The target is serine/threonine-protein phosphatase 4 regulatory subunit 3.

Target sequence: MSDTRRRVKVYTLNEDRQWDDRGTGHVSSTFVERLKGISLLVRAESDGSLLLESKISPNTAYQKQQDTLIVWSEADNYDLALSFQEKAGCDEIWEKICQVNWSRVGIFCFCCFVSLCWSTGLSPLRI

Starting nanobody, numbered sequentially along the chain: DVQLQASGGGSVQAGGSLRLSCVASQNINSFLSLGWYRQVPGSQRERVALILFGRITYAGSVEGRFTISRDNAKNSIYLQMNNLKPEDSAVYYCRAEDFDSYWGQGTQVTVSS

All structures, and all effects of substitutions on binding, are computed rather than measured.

Round 1 makes Leu32Ile in the binder's CDR1, where leucine rests against target Tyr11. Predicted affinity is essentially unchanged, and the starting design remains the template, the best design so far. Isoleucine only grazes target Lys9, Tyr11 and Ser83, suggesting that leucine's packing contributes little.

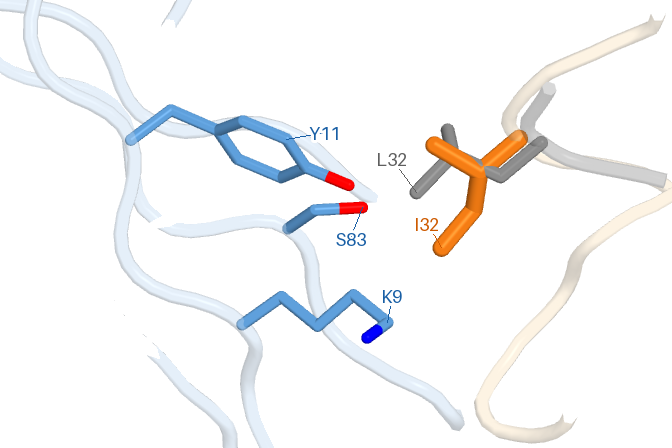
Leu32Ile near target Lys9, Tyr11 and Ser83, with the old side chain gray, the new one orange and target residues blue. Here and below, any dashes link polar atoms that lie close in one sampled model; the text counts only contacts that most of the models share.

Round 2 makes Asp98Gln in CDR3, replacing an aspartate that just brushes target Lys9. The result is a predicted gain, and this variant becomes the template. The binder shifts, and glutamine hydrogen-bonds to target Thr68, probably helped by its longer reach and its ability to donate hydrogen bonds.

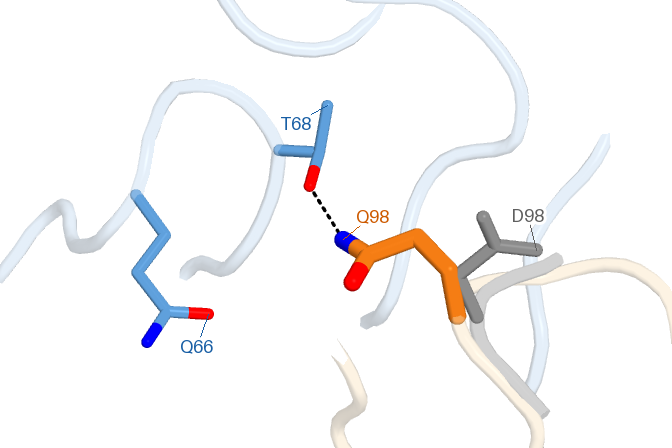
Asp98Gln near target Gln66 and Thr68, with the old binder superimposed on the new pose.

In round 3, Arg55Tyr replaces a CDR2 arginine that lies against target Arg17, despite their like charges, and hydrogen-bonds to its backbone. The substitution is predicted to destabilize the complex greatly. No reliable binding arrangement emerges; a rigid ring may not fit where the flexible arginine does.

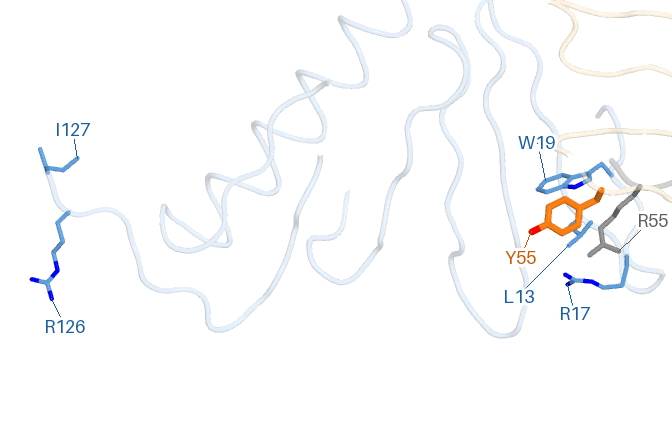
Arg55Tyr with target Leu13, Arg17 and Trp19.

Round 4 tests Leu52Tyr in CDR2, where leucine contacts target Tyr11 and Trp19. Affinity is expected to stay about the same, so the template keeps leucine. Tyrosine retains target Trp19 and hydrogen-bonds to its backbone but loses Tyr11. Gains and losses here and elsewhere appear to cancel.

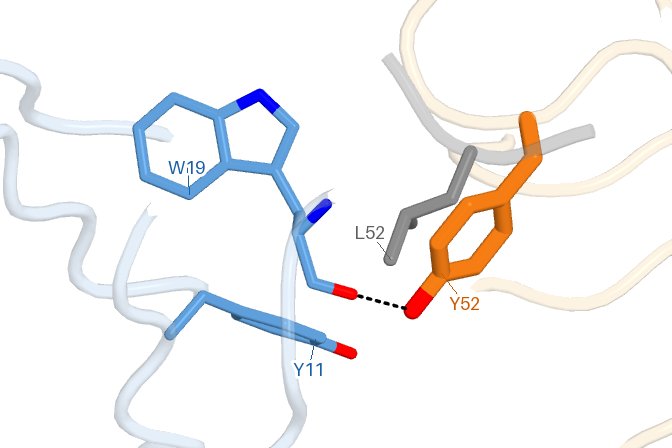
Leu52Tyr beside target Tyr11 and Trp19.

Round 5 combines Asn29Asp/Leu52Tyr/Phe53Tyr. Binder Asn29 skims target Gln66, while binder Leu52 and Phe53 share target Tyr11 and Trp19, the phenylalanine also reaching Leu69 and Ala81. A large predicted loss follows, with no dependable model of the complex. Since Leu52Tyr alone is neutral, suspicion falls on the new charge or on a hydroxyl in Phe53's nonpolar surroundings.

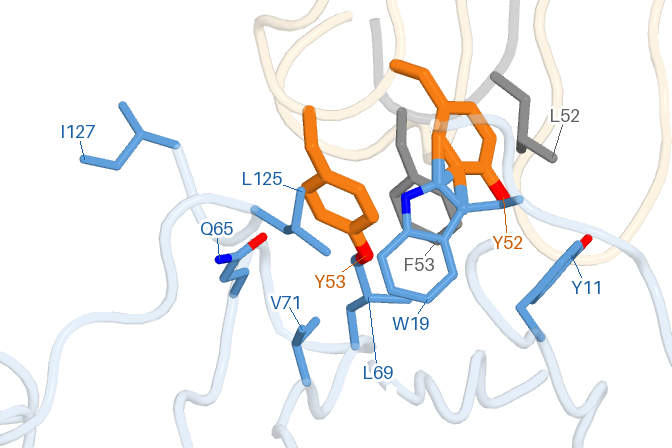
Phe53Tyr and Leu52Tyr among target Tyr11, Trp19 and Leu69.

Round 6 changes only that phenylalanine, making Phe53Val against target Tyr11, Trp19, Leu69 and Ala81. This is expected to reduce affinity sharply. The binder cannot be placed with confidence, and valine is probably too short to fill this hydrophobic patch.

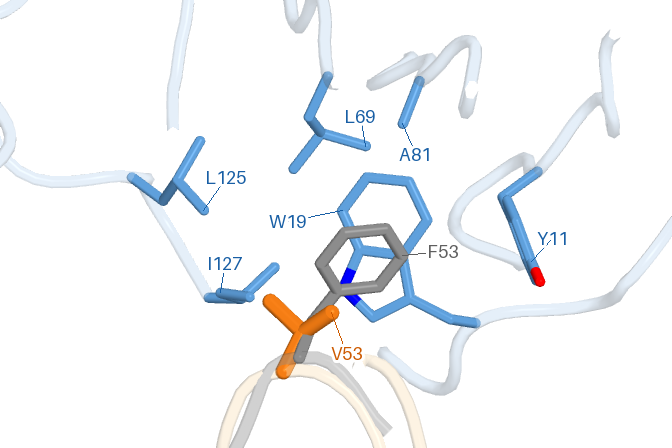
Phe53Val overlaid on the earlier pose, with target Tyr11, Trp19, Leu69 and Ala81.

Round 7 introduces Leu52Gly/Arg55Trp/Phe99Ser. The leucine touches target Tyr11 and Trp19, the arginine target Arg17, and the CDR3 phenylalanine two target stretches, Arg7 to Lys9 and Ser83 to Gln85. The predicted loss is large, and no convincing pose remains. Removing two hydrophobic side chains could explain it, as could the bulky tryptophan.

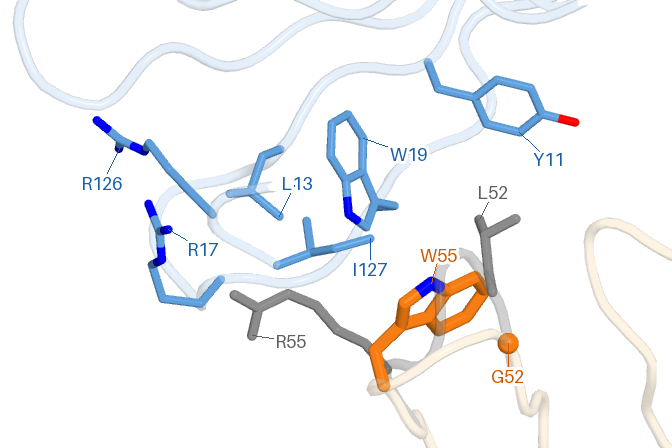
Arg55Trp and Leu52Gly overlaid on the earlier pose, near target Tyr11, Arg17 and Trp19.

In round 8, Phe99Leu alone replaces the ring spanning those two stretches. It is predicted to stabilize the complex and enters the template. Leucine packs against target Arg7, Val8, Phe84 and Gln85, and its backbone hydrogen-bonds to target Lys9. Binder Gln98 gains a bond to the backbone of target Phe84, and binder Asp100 a salt bridge with target Arg7. A smaller hydrophobe may let the loop settle better.

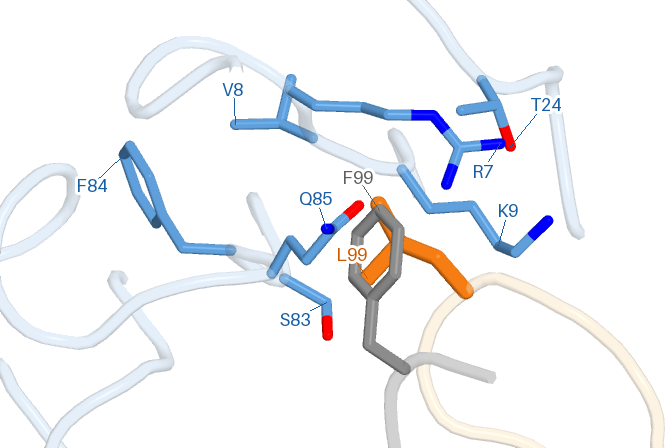
Phe99Leu among target Arg7, Val8, Lys9, Phe84 and Gln85.

Round 9 makes Leu99Gln, exchanging the leucine that lies on target Arg7, Val8, Phe84 and Gln85. Strong destabilization is predicted, and the binding geometry becomes uncertain. Because the side chains are similar in size, polarity is the likely cause.

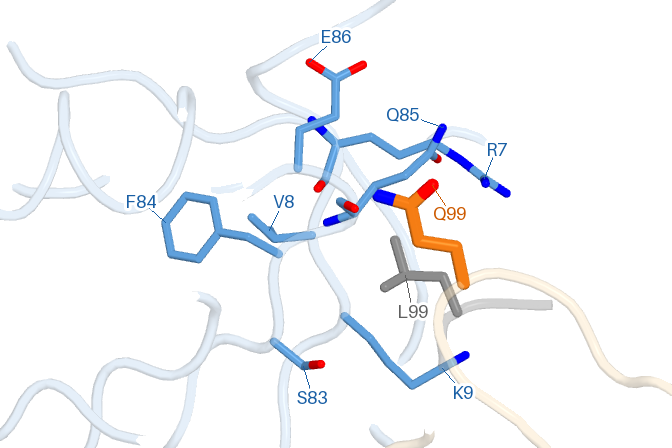
Leu99Gln overlaid on the earlier pose, with target Arg7, Val8, Phe84 and Gln85.

Round 10 applies Leu32Asp/Phe53Leu/Leu99Phe. Binder Leu32 now touches target Tyr11 and Leu69, while binder Phe53 fills the hydrophobic patch and Leu99 sits by target Val8 and Phe84. The combination is expected to enhance affinity and becomes the template. Aspartate hydrogen-bonds to target Tyr11 and Ser83, leucine retains target Tyr11, Trp19 and Leu69, and phenylalanine reaches target Thr24, although binder Asp100 loses its salt bridge. A carboxylate plausibly suits the two hydroxyl groups, but no single substitution can be credited.

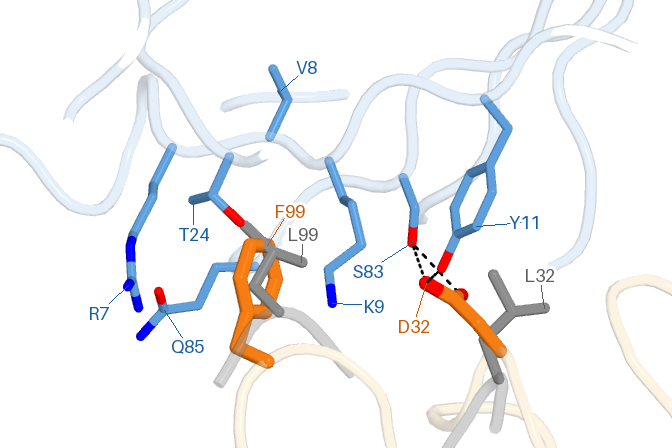
Leu99Phe and Leu32Asp with target Lys9, Tyr11, Thr24 and Ser83.

Round 11 tries Asp32Lys/Leu53Met/Gln98Tyr. The aspartate bonds to target Tyr11 and Ser83, the leucine occupies the hydrophobic patch, and the glutamine residue bonds to target Lys9, Ser83 and Phe84. A large loss is predicted. In a shifted pose, lysine bonds to target Thr68, Ser83 and Phe84 and methionine holds the patch, but tyrosine makes only glancing contact. Losing glutamine's hydrogen bonds may contribute.

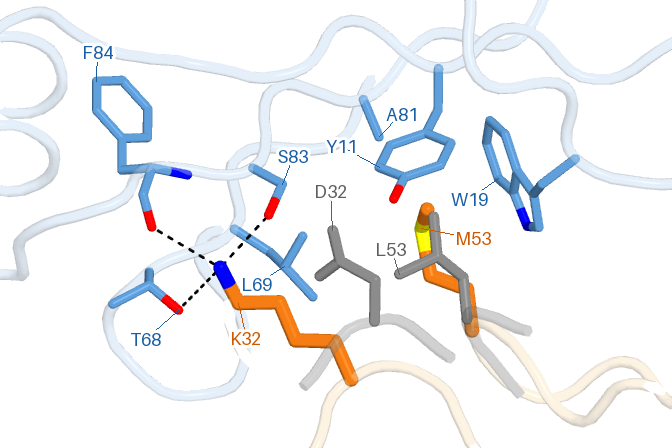
Leu53Met and Asp32Lys with target Tyr11, Trp19, Thr68 and Ser83.

In round 12, Leu52Gln/Leu53Phe/Arg55Ser alters both leucines on target Tyr11 and Trp19, plus the arginine now contacting target Leu13, Arg17 and Trp19. The set is predicted to destabilize the complex severely. Glutamine bonds to the backbone of target Trp19 but leaves Tyr11, phenylalanine keeps its predecessor's partners, and serine finds no lasting contact. Reduced packing at binder positions 52 and 55 is a plausible cause.

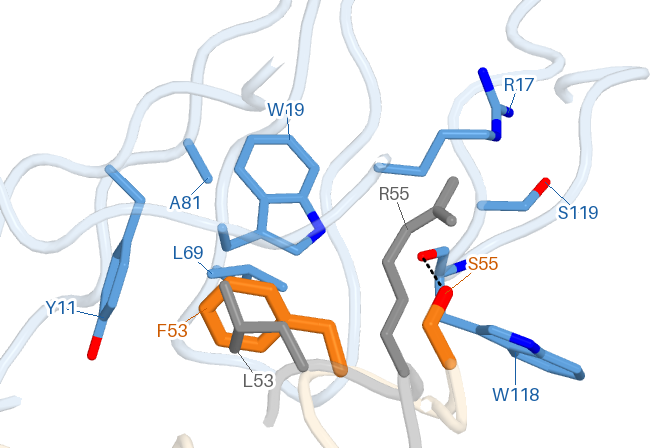
Leu53Phe and Arg55Ser near target Tyr11, Arg17, Trp19 and Leu69.

Round 13 makes Asp32Asn/Leu53Phe/Arg55Ser, changing the aspartate bonded to target Tyr11 and Ser83 and two residues on target Trp19. These are expected to reduce affinity greatly. The pose moves, asparagine bonds only to target Ser83, serine scarcely reaches the target, and binder Gln98 loses its hydrogen bonds. Phenylalanine's added contacts with target Ala81 and Ile127 apparently cannot compensate.

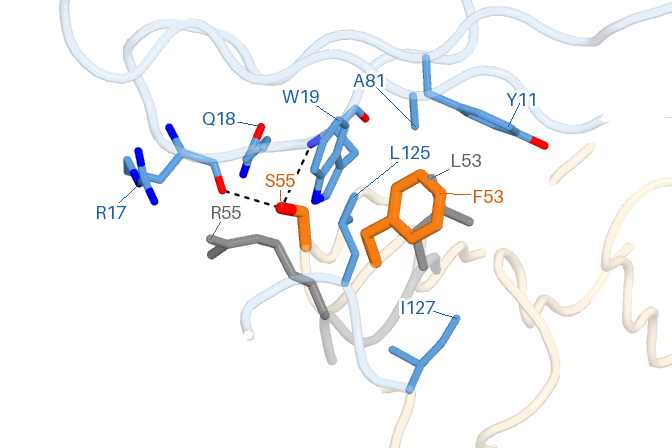
Leu53Phe and Arg55Ser with target Arg17, Trp19, Ala81 and Ile127.

Round 14 tests Asp32Asn/Leu53Phe/Gln98Asp, replacing both hydrogen-bond partners of target Ser83 and the leucine in the hydrophobic patch. The outcome is a large predicted loss, without a trustworthy pose. Reversing round 2 may be partly responsible, though the effects cannot be separated.

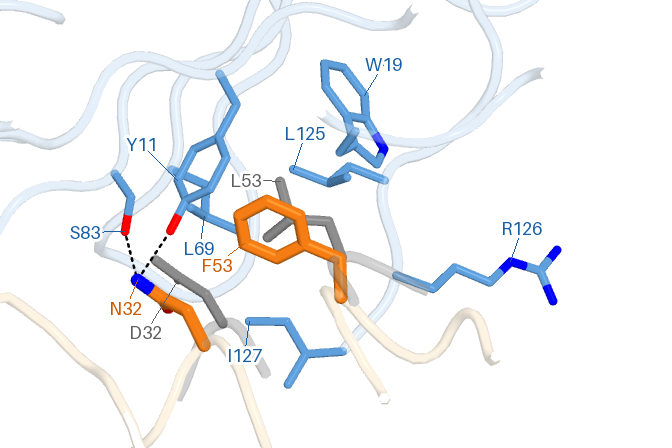
Leu53Phe and Asp32Asn near target Tyr11, Trp19, Leu69 and Ser83.

In round 15, Glu97Leu replaces a CDR3 glutamate in marginal contact with target Lys9. It is expected to reduce affinity. Leucine finds no steady partner, although the backbone of binder Leu53 gains a bond to target Trp19. The contacts explain little; longer-range attraction to the lysine may matter.

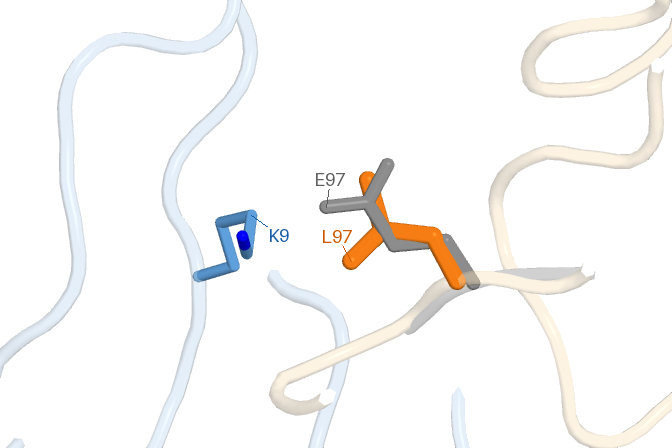
Glu97Leu and target Lys9.

Round 16 makes Phe99Lys, where the ring covers target Arg7, Val8, Lys9, Thr24, Phe84 and Gln85. The predicted loss is severe, and no pose is well supported. Lysine probably sacrifices hydrophobic packing while bringing positive charge near two basic target residues.

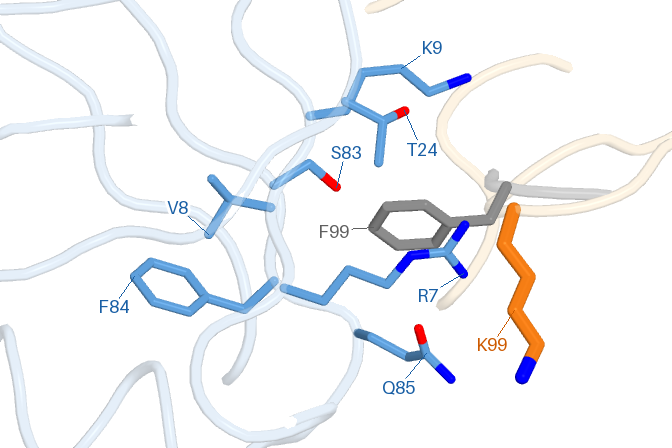
Phe99Lys overlaid on the earlier pose, with target Arg7, Lys9, Thr24 and Phe84.

Round 17 combines Arg55Leu/Thr57Ser/Gln98Lys. The arginine contacts target Leu13, Arg17 and Trp19, the CDR2 threonine target Gln18, and the glutamine target Lys9, Ser83 and Phe84. Together the substitutions are predicted to stabilize the complex, giving a new template. Leucine packs against target Trp19 and Leu125, serine grazes target Gln18, and lysine hydrogen-bonds to target Thr68 and Ser83. Binder Leu53 adds a backbone bond to target Trp19, and binder Asn29 settles against target Gln66. Relieving repulsion with target Arg17 while keeping nonpolar contact may help, but that effect is not isolated.

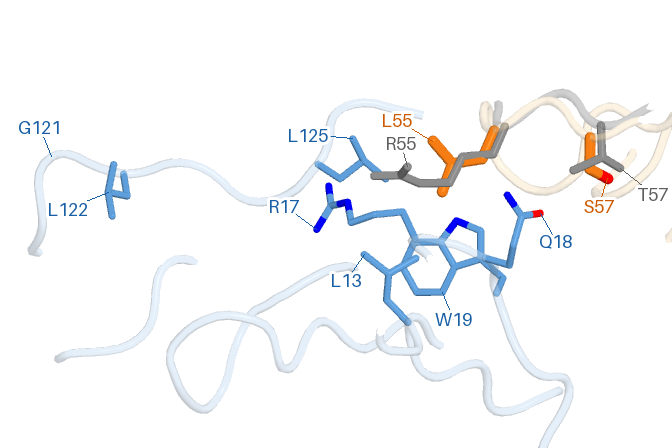
Arg55Leu and Thr57Ser among target Arg17, Gln18, Trp19 and Leu125.

Round 18 introduces Asn29Ser/Leu53Phe/Leu55Ser. The asparagine touches target Gln66, the first leucine target Tyr11, Trp19, Leu69 and Ile127, and the second target Trp19 and Leu125. A steep predicted loss results. Binder Ser29 keeps its partner, but phenylalanine loses target Leu69, Ile127 and the backbone bond, and binder Ser55 touches target Gln18 instead. Poorer hydrophobic coverage seems the likely reason.

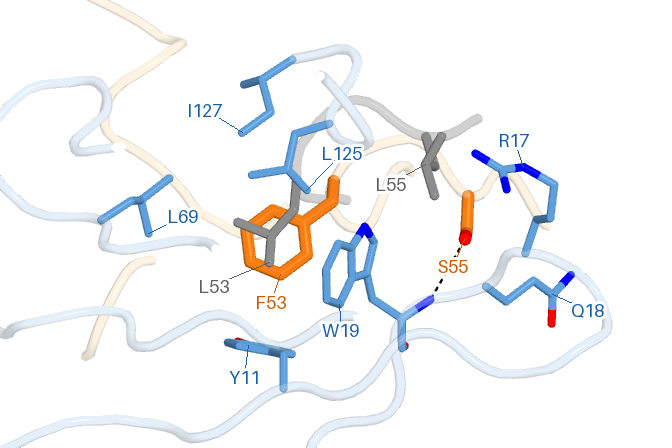
Leu53Phe and Leu55Ser with target Tyr11, Gln18, Trp19 and Leu125.

Round 19 applies Leu52Pro/Leu53Met/Phe99Leu to the two leucines on target Tyr11 and Trp19 and the ring by target Val8 and Phe84. This is predicted to destabilize the complex greatly. Methionine and the new leucine preserve most contacts, but proline merely brushes target Gln18, and binder Leu55 leaves target Trp19. Since Phe99Leu is favorable in round 8, disruption of CDR2 is the likelier cause.

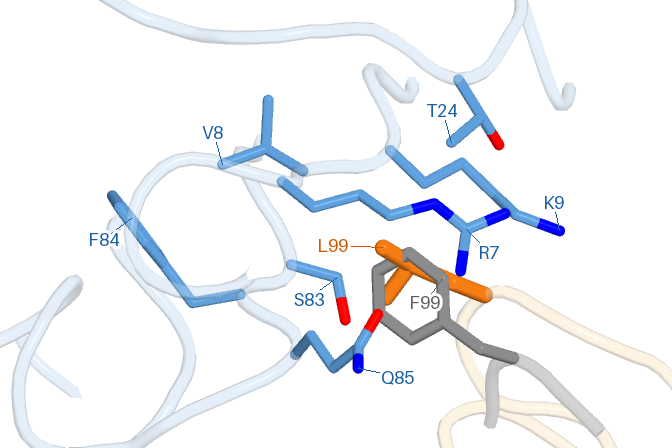
Phe99Leu beside target Arg7, Val8, Lys9, Thr24 and Gln85.

The best design overall is the round 17 template, Leu32Asp/Phe53Leu/Arg55Leu/Thr57Ser/Asp98Lys relative to the start. It shows a large predicted gain over that nanobody and has a confidently modelled interface.

Final sequence: DVQLQASGGGSVQAGGSLRLSCVASQNINSFDSLGWYRQVPGSQRERVALILLGLISYAGSVEGRFTISRDNAKNSIYLQMNNLKPEDSAVYYCRAEKFDSYWGQGTQVTVSS

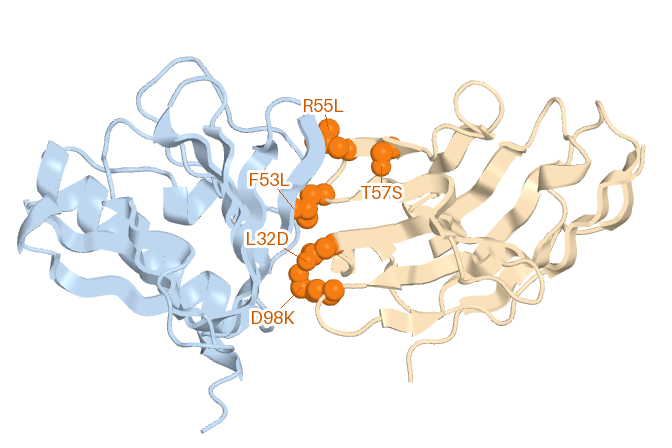
The final complex, with the target pale blue, the binder pale orange and side chains that differ from the start as orange spheres.

The predictions favor two hydrophobic anchors supported by hydrogen bonds. One anchor is formed by leucines at binder positions 52, 53 and 55, which gather around target Trp19 and extend to target Tyr11, Leu69, Leu125 and Ile127. The other is phenylalanine or leucine at binder position 99, lying across target Arg7, Val8, Phe84 and Gln85. The favored polar partners are binder Asp32 for target Tyr11 and Ser83, and a long donor, glutamine or lysine, at binder position 98 near target Thr68 and Ser83. Binder Glu97 is worth keeping despite its sparse contacts.

Single substitutions in the binder argue against a polar or positive residue at 99, valine at 53 and tyrosine at 55. Serine at 55, glycine or proline at 52, and asparagine or lysine at 32 also look unfavorable, though those predictions come only from combined substitutions.